# Redesigning a minibinder against a RelE/ParE family toxin

Our target was a bacterial RelE/ParE family toxin from a type II toxin-antitoxin system.

Target sequence: MSGEAWSRAKPVEEWIATLDPPARADVLNLIDLLEEHGTTLREPFAKHVEDGVWELRARGPDGIYRVLYFHWFGHTFGLLHGFTKKTQKTPRAEIDTAQRRRAVWLARPGSTR

Starting binder sequence: DEAAFAREVRAELSRIYDRYRGREDARGLARDLYRALERFARRAPPGSELRLALQFFADLVEEIGGRSRRRVLRALRIAIATVRGYE

The two are predicted to dock like this:
Amino acid sequence: MSGEAWSRAKPVEEWIATLDPPARADVLNLIDLLEEHGTTLREPFAKHVEDGVWELRARGPDGIYRVLYFHWFGHTFGLLHGFTKKTQKTPRAEIDTAQRRRAVWLARPGSTR
Amino acid sequence: DEAAFAREVRAELSRIYDRYRGREDARGLARDLYRALERFARRAPPGSELRLALQFFADLVEEIGGRSRRRVLRALRIAIATVRGYE
Repeated sequence: MSGEAWSRAKPVEEWIATLDPPARADVLNLIDLLEEHGTTLREPFAKHVEDGVWELRARGPDGIYRVLYFHWFGHTFGLLHGFTKKTQKTPRAEIDTAQRRRAVWLARPGSTR
Repeated sequence: DEAAFAREVRAELSRIYDRYRGREDARGLARDLYRALERFARRAPPGSELRLALQFFADLVEEIGGRSRRRVLRALRIAIATVRGYE
């Protein structure tokens, strides 16, 4: 992920820092897969949720973790929102948070590069 | 059950990792790993997330083949970590 993409992914970076080491490793492994495979990454690791927002799906011994993301440009992805899943369905509030962050992400100077 | 099956899968994948991590045999590694992943995928419950994960890694290992020992070992390491999530 580019330095510009990481500077915009601060909420996800901060969330990852709160995870216990095994969970953090599981999430980082999935981000690595996303970077390597791009749009070819598929279930069970990636699934479309809504309107161009996708979820990266990690599962560890202590829980089920999700990272909501979108395809920004080229092979670059924007990581929007990380959370621990407590229900089978992705809660509306998490999707809304991701969509708000995507709008802010795309509105920042340089987003059209 | 799925947890017991997942433990069986992880154990065998770990044995393959230990067998090959110190050997320069990319073709043997890819062959053994593909066969194990494909066999376990067939035994996994139809439609399960674990089956989809095993199929993904089997396809990935088949694509890499013997061309890159490093890439196959990385895929194997990630597969082991993934399977742990189903134990």

Every structure and outcome here was predicted by computer, and none was checked by experiment.

## Trial 1: T82V

We began on the binder's fourth helix, where T82, resting against the target's F45, became valine. Predicted affinity increased over the starting design, and this became the best design so far. V82 still met F45. Valine is about threonine's size but has a methyl in place of the hydroxyl, which probably made it a better neighbour for an aromatic ring.

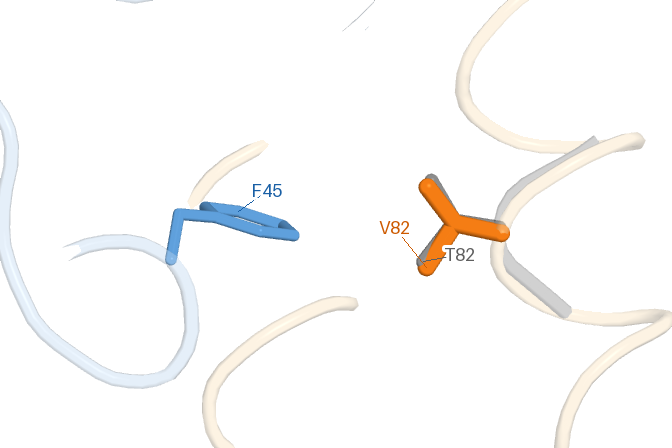
T82V beside the target's F45, with the old side chain in gray, the new one in orange and the target's residues in blue. Throughout, dashed lines are the polar contacts of just the one model drawn; the discussion ignores those that don't recur across predictions.

## Trial 2: L52A

Over on the binder's third helix, L52 lay against the target's P44, and this swap shortened it to alanine. Modelled recognition of the target deteriorated, so leucine stayed. Alanine still reached P44, but presumably covered less of the proline's nonpolar ring.

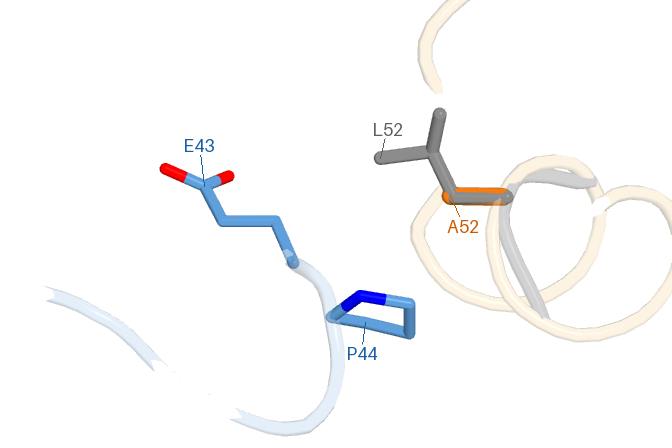
L52A with the target's E43 and P44.

## Trial 3: D59E

The binder's D59 formed a salt bridge with the target's R42. What happened when it grew by one carbon, to glutamate? The binder was predicted to grip about the same, and D59 was retained. Glutamate made the same bridge, suggesting that the flexible arginine could accommodate either length.

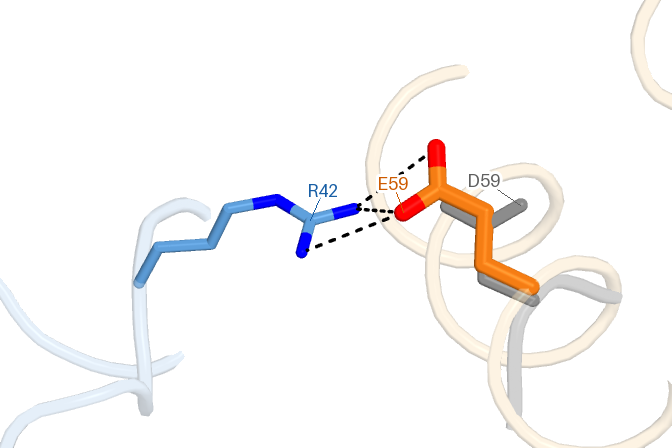
D59E with the target's R42.

## Trial 4: E49V/D59E

Here D59E returned, together with valine at the binder's E49, which had touched the target's P44 and formed salt bridges with its R57 and R59. The pair came out far behind the best design so far in the prediction and was dropped.

E59 still bridged to R42. V49 kept the P44 contact but lost the salt bridges, and the binder's A53 also came away from P44. Since D59E alone had been neutral, the likely cause was removing the negative charge that faced R57 and R59.

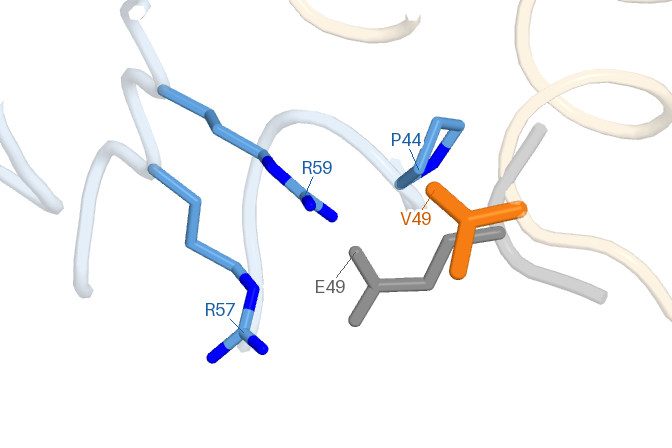
E49V with the target's P44, R57 and R59.

## Trial 5: A53I

Next, the binder's small A53, nestled against the target's P44 and F45, became isoleucine. Binding was expected to be much poorer, and alanine stayed. Isoleucine touched the same residues, so the contacts alone did not explain the drop. Plausibly, a bulky, branched side chain did not fit where the helix ran close to this target loop.

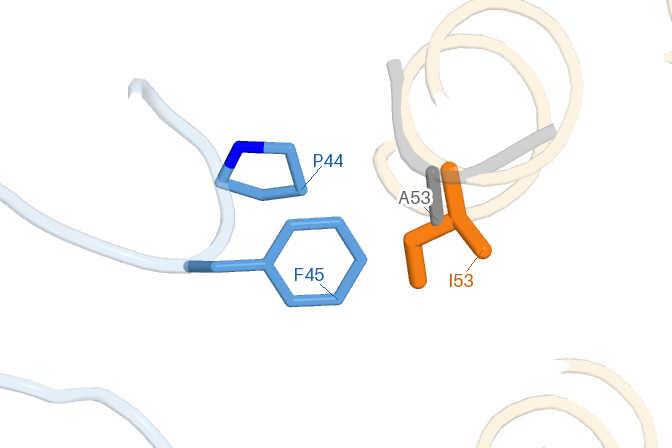
A53I with the target's P44 and F45.

## Trial 6: I78Y

On the binder's fourth helix, I78 leaned on N29 and L33 of a target helix. With tyrosine in its place, computed affinity decreased, and the swap was discarded. Yet tyrosine kept those contacts, reached the target's L30 and made a hydrogen bond to its backbone. Perhaps accommodating the large ring cost more than the added contacts returned.

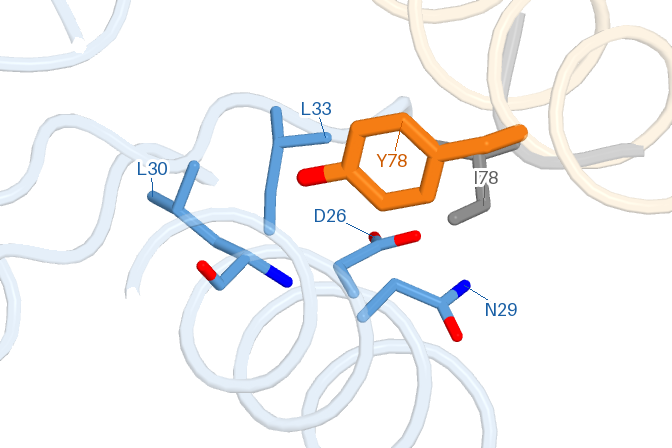
I78Y with the target's D26, N29, L30 and L33.

## Trial 7: F56Y

The binder's F56 sat among the target's L33, H37, L41, R42 and F45, and this swap added just a hydroxyl to its ring. Predicted recognition deteriorated sharply, so phenylalanine remained. Tyrosine had the same neighbours and even formed a hydrogen bond with H37. One reading is that this bond could not repay the cost of fitting a polar group into a snug, largely nonpolar pocket.

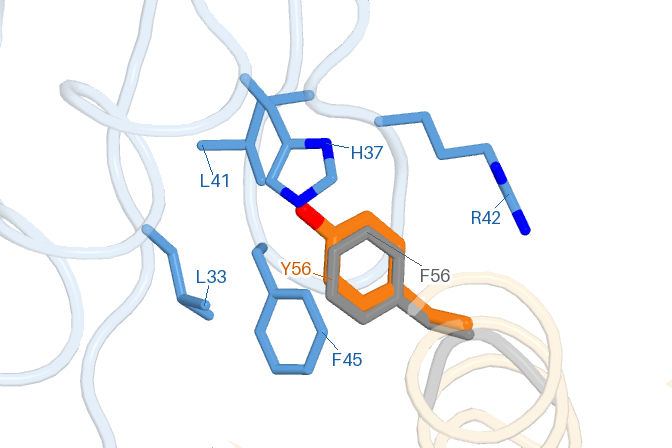
F56Y with the target's L33, H37, L41, R42 and F45.

## Trial 8: R71K

Then the binder's R71, in a salt bridge with the target's E36, became lysine. The modelled binder gripped about the same, and R71 stayed. Lysine made no consistent contact with the target, so this bridge appeared dispensable, possibly because the binder's R74 also paired with E36.

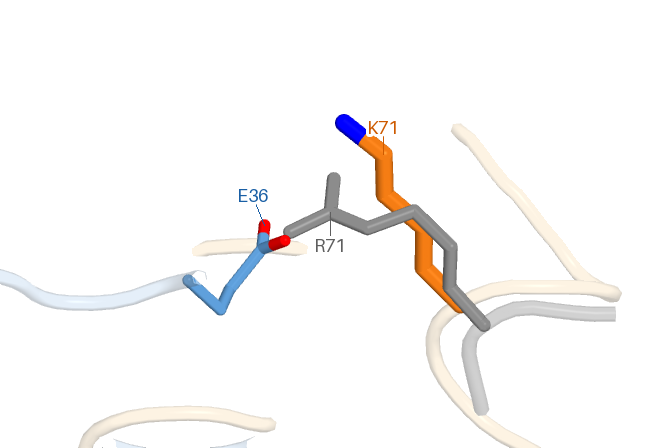
R71K with the target's E36.

## Trial 9: E62R/L73M

This trial changed the binder's E62, on the third helix, to arginine and its L73, on the fourth, to methionine. Neither had been in regular contact with the target. The pair came out ahead in the prediction and joined V82 in the best design so far.

The new residues made no lasting target contact either, so the contacts offered no explanation. An effect on the binder's own packing or charge was possible, but neither swap could be credited alone.

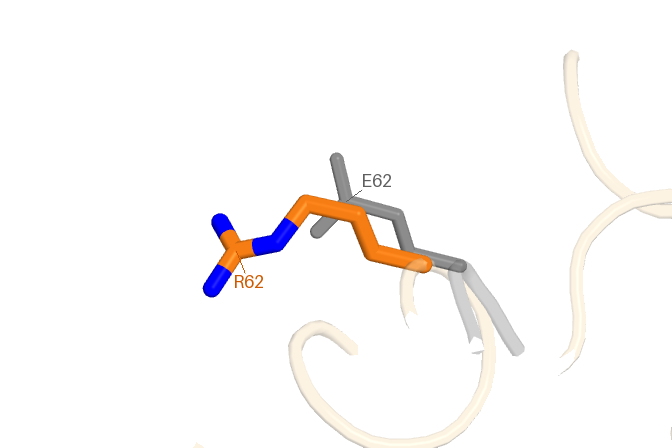
E62R, with no target residue close enough to be drawn.

## Trial 10: L52Q

We returned to the binder's L52, against the target's P44, this time with glutamine. Binding was expected to be poorer, and leucine was kept. Glutamine maintained the contact and had ample length, which suggested that the proline preferred a nonpolar partner.

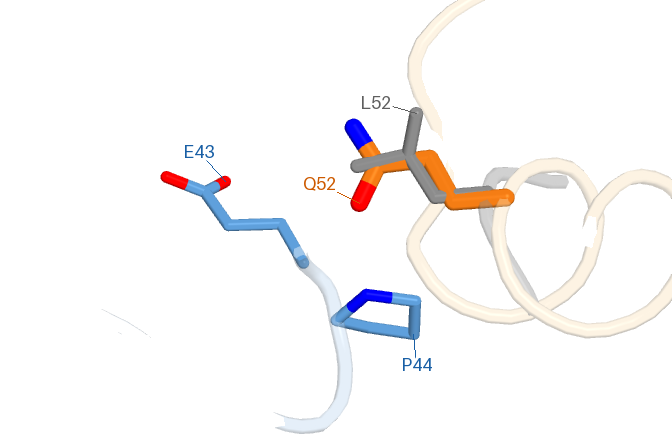
L52Q with the target's E43 and P44.

## Trial 11: L52S/V82T

Now the binder's L52, on the target's P44, became serine, while its V82, on the target's F45, reverted to threonine. Predicted affinity decreased greatly, and neither swap was kept.

Serine only grazed P44, threonine still met F45, and the backbone hydrogen bond from the binder's G85 to the target's R59 disappeared. Given the earlier trials at these positions, both swaps probably contributed by taking nonpolar surface away from the same target loop.

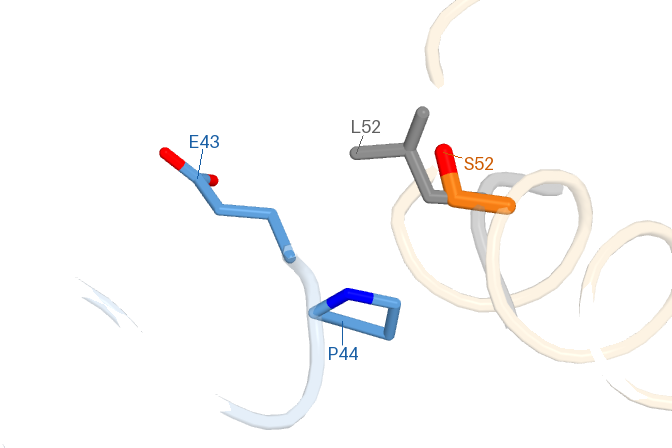
L52S with the target's E43 and P44.

## Trial 12: L52A

The alanine swap at the binder's L52, still facing the target's P44, came up again, now in the design carrying R62 and M73. Modelled recognition deteriorated as before, and leucine stayed. A52 touched P44, but its neighbour A53 no longer did. Leucine may therefore have helped to seat this stretch of helix against the loop.

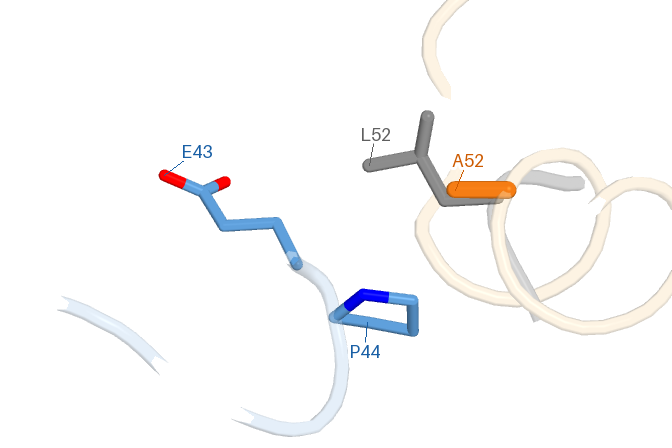
L52A beside the target's E43 and P44.

## Trial 13: A53G

What about removing the side chain of the binder's A53, which touched the target's P44 and F45? With glycine, the binder was predicted to grip about the same, and alanine was retained. Glycine merely brushed those residues. Taken with the isoleucine trial, this suggested that being small mattered more here than the contacts of the methyl group.

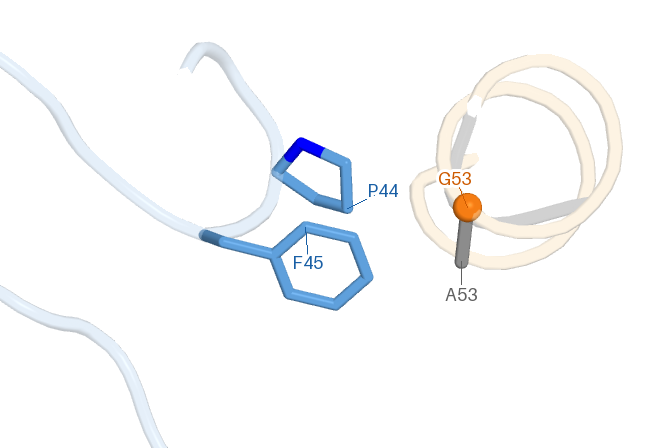
A53G with the target's P44 and F45.

## Trial 14: L60V

Further along the third helix, the binder's L60 rested on the target's H37 and was shortened to valine. This came out ahead in the prediction and was carried into the best design so far. V60 kept the H37 contact, and the binder's F57 gained one with the target's L33. The smaller side chain may have let the helix settle closer to the target.

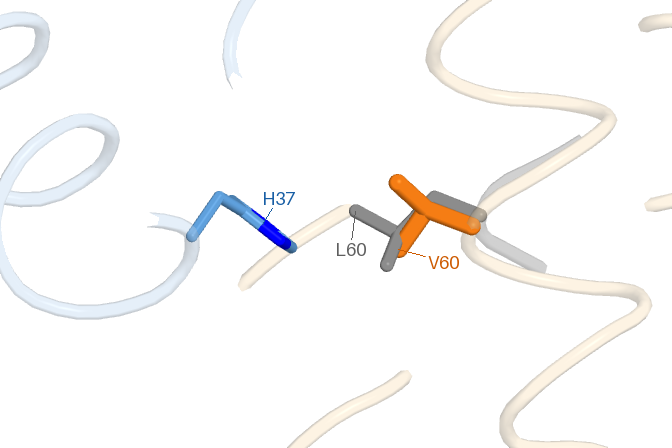
L60V with the target's H37.

## Trial 15: E49P/I78V

Proline replaced the binder's E49, partner of the target's P44, R57 and R59, while valine replaced its I78, which lay on the target's N29 and L33. Binding was expected to be poorer, and the pair was set aside.

Proline formed no salt bridges and hardly reached P44. Valine held on to L33 but lost N29, and the binder's R77 lost its hydrogen bond to N29 too. Either set of losses could have accounted for the decline, and this trial did not separate them.

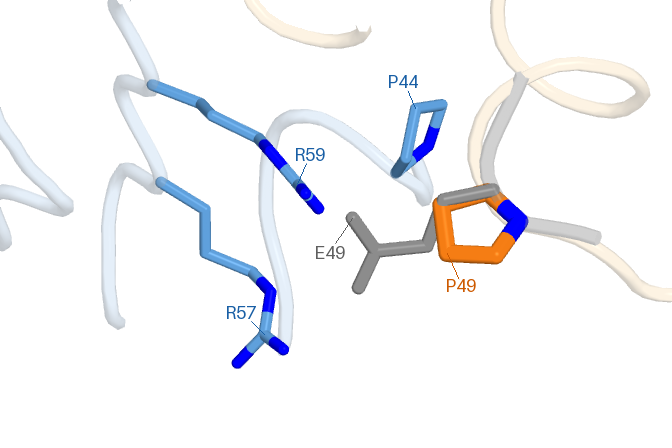
E49P with the target's P44, R57 and R59.

## Trial 16: F56H

The binder's F56, at this point surrounded by the target's H37, L41, R42 and F45, became histidine. Computed affinity decreased steeply, so phenylalanine stayed.

Histidine retained only H37 and F45, and the losses spread along the binder's helix: L52 left the target's E43, A53 left P44, and D59 lost its bridge to R42. The smaller, more polar ring apparently could not fill the pocket and hold its neighbours in place.

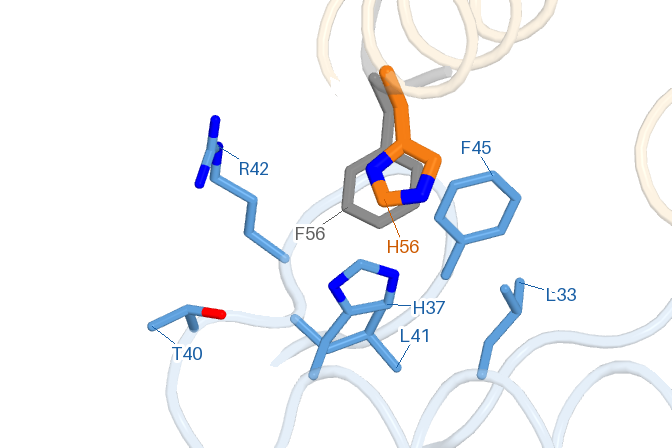
F56H with the target's L33, H37, T40, L41, R42 and F45.

## Trial 17: F56M/A81L

In that same pocket, the binder's F56 became methionine, while its A81, which just skimmed the target's N29, became leucine. Predicted recognition deteriorated severely, and both swaps were dropped. The binder could not be placed reliably on the target, leaving no contacts to interpret. Losing the ring was a plausible cause, but added bulk at position 81 could also have mattered.

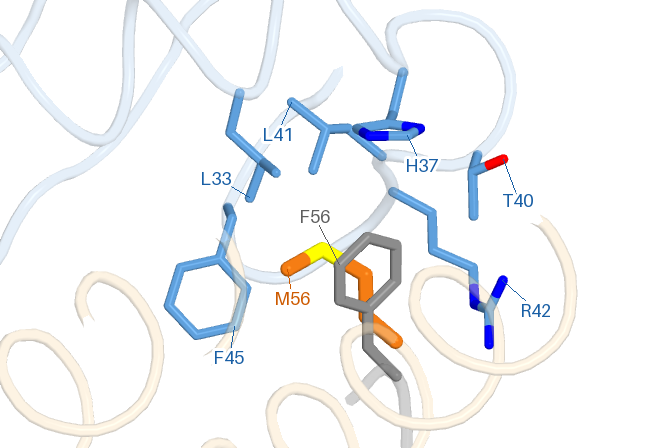
F56M with the target's L33, H37, T40, L41, R42 and F45.

## Trial 18: R74K

The binder's R74, in a salt bridge with the target's E36, became lysine. The modelled grip was about the same, and arginine remained. Lysine preserved the bridge, so either positive side chain seemed to serve.

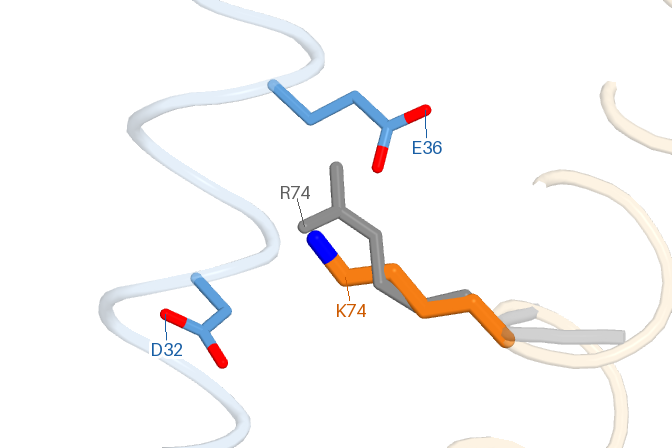
R74K with the target's D32 and E36.

## What this target wanted from a binder

The best design overall came from trial 14 and carried L60V/E62R/L73M/T82V. It was predicted to bind far better than the starting design, with a confidently modelled interface.

Final binder sequence: DEAAFAREVRAELSRIYDRYRGREDARGLARDLYRALERFARRAPPGSELRLALQFFADVVREIGGRSRRRVMRALRIAIAVVRGYE

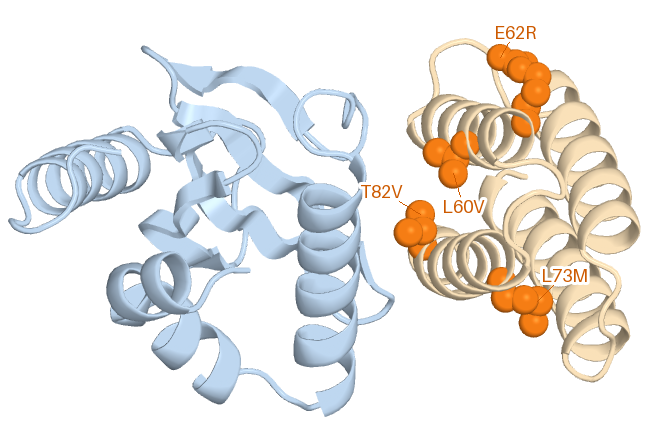
The whole final complex, with the target in pale blue, the binder in pale orange and the side chains that differ from the start as orange spheres.

So what did the predictions favor? Above all, they favored nonpolar side chains of a suitable size facing the target's H37 and its loop from L41 to F45. On the binder, that meant phenylalanine in the central pocket at 56, leucine at 52, alanine or glycine at 53, and valine at 60 and 82. Against the target's N29 and L33, isoleucine at binder position 78 did better than tyrosine.

Around that core, the predictions favored keeping the binder's E49 opposite the target's R57 and R59. The other charged positions were more forgiving: either acid served at 59, and lysine could replace arginine at 71 or at 74. The binder's R62 and M73 helped as a pair, for reasons the contacts did not reveal.

The predictions argued against bulk at 53, short or polar residues at 52, losing the charge at 49, and even close relatives of phenylalanine at 56. An added hydrogen bond did not rescue tyrosine at either 56 or 78, so on this modelled surface a close nonpolar fit seemed to be worth more than extra contacts.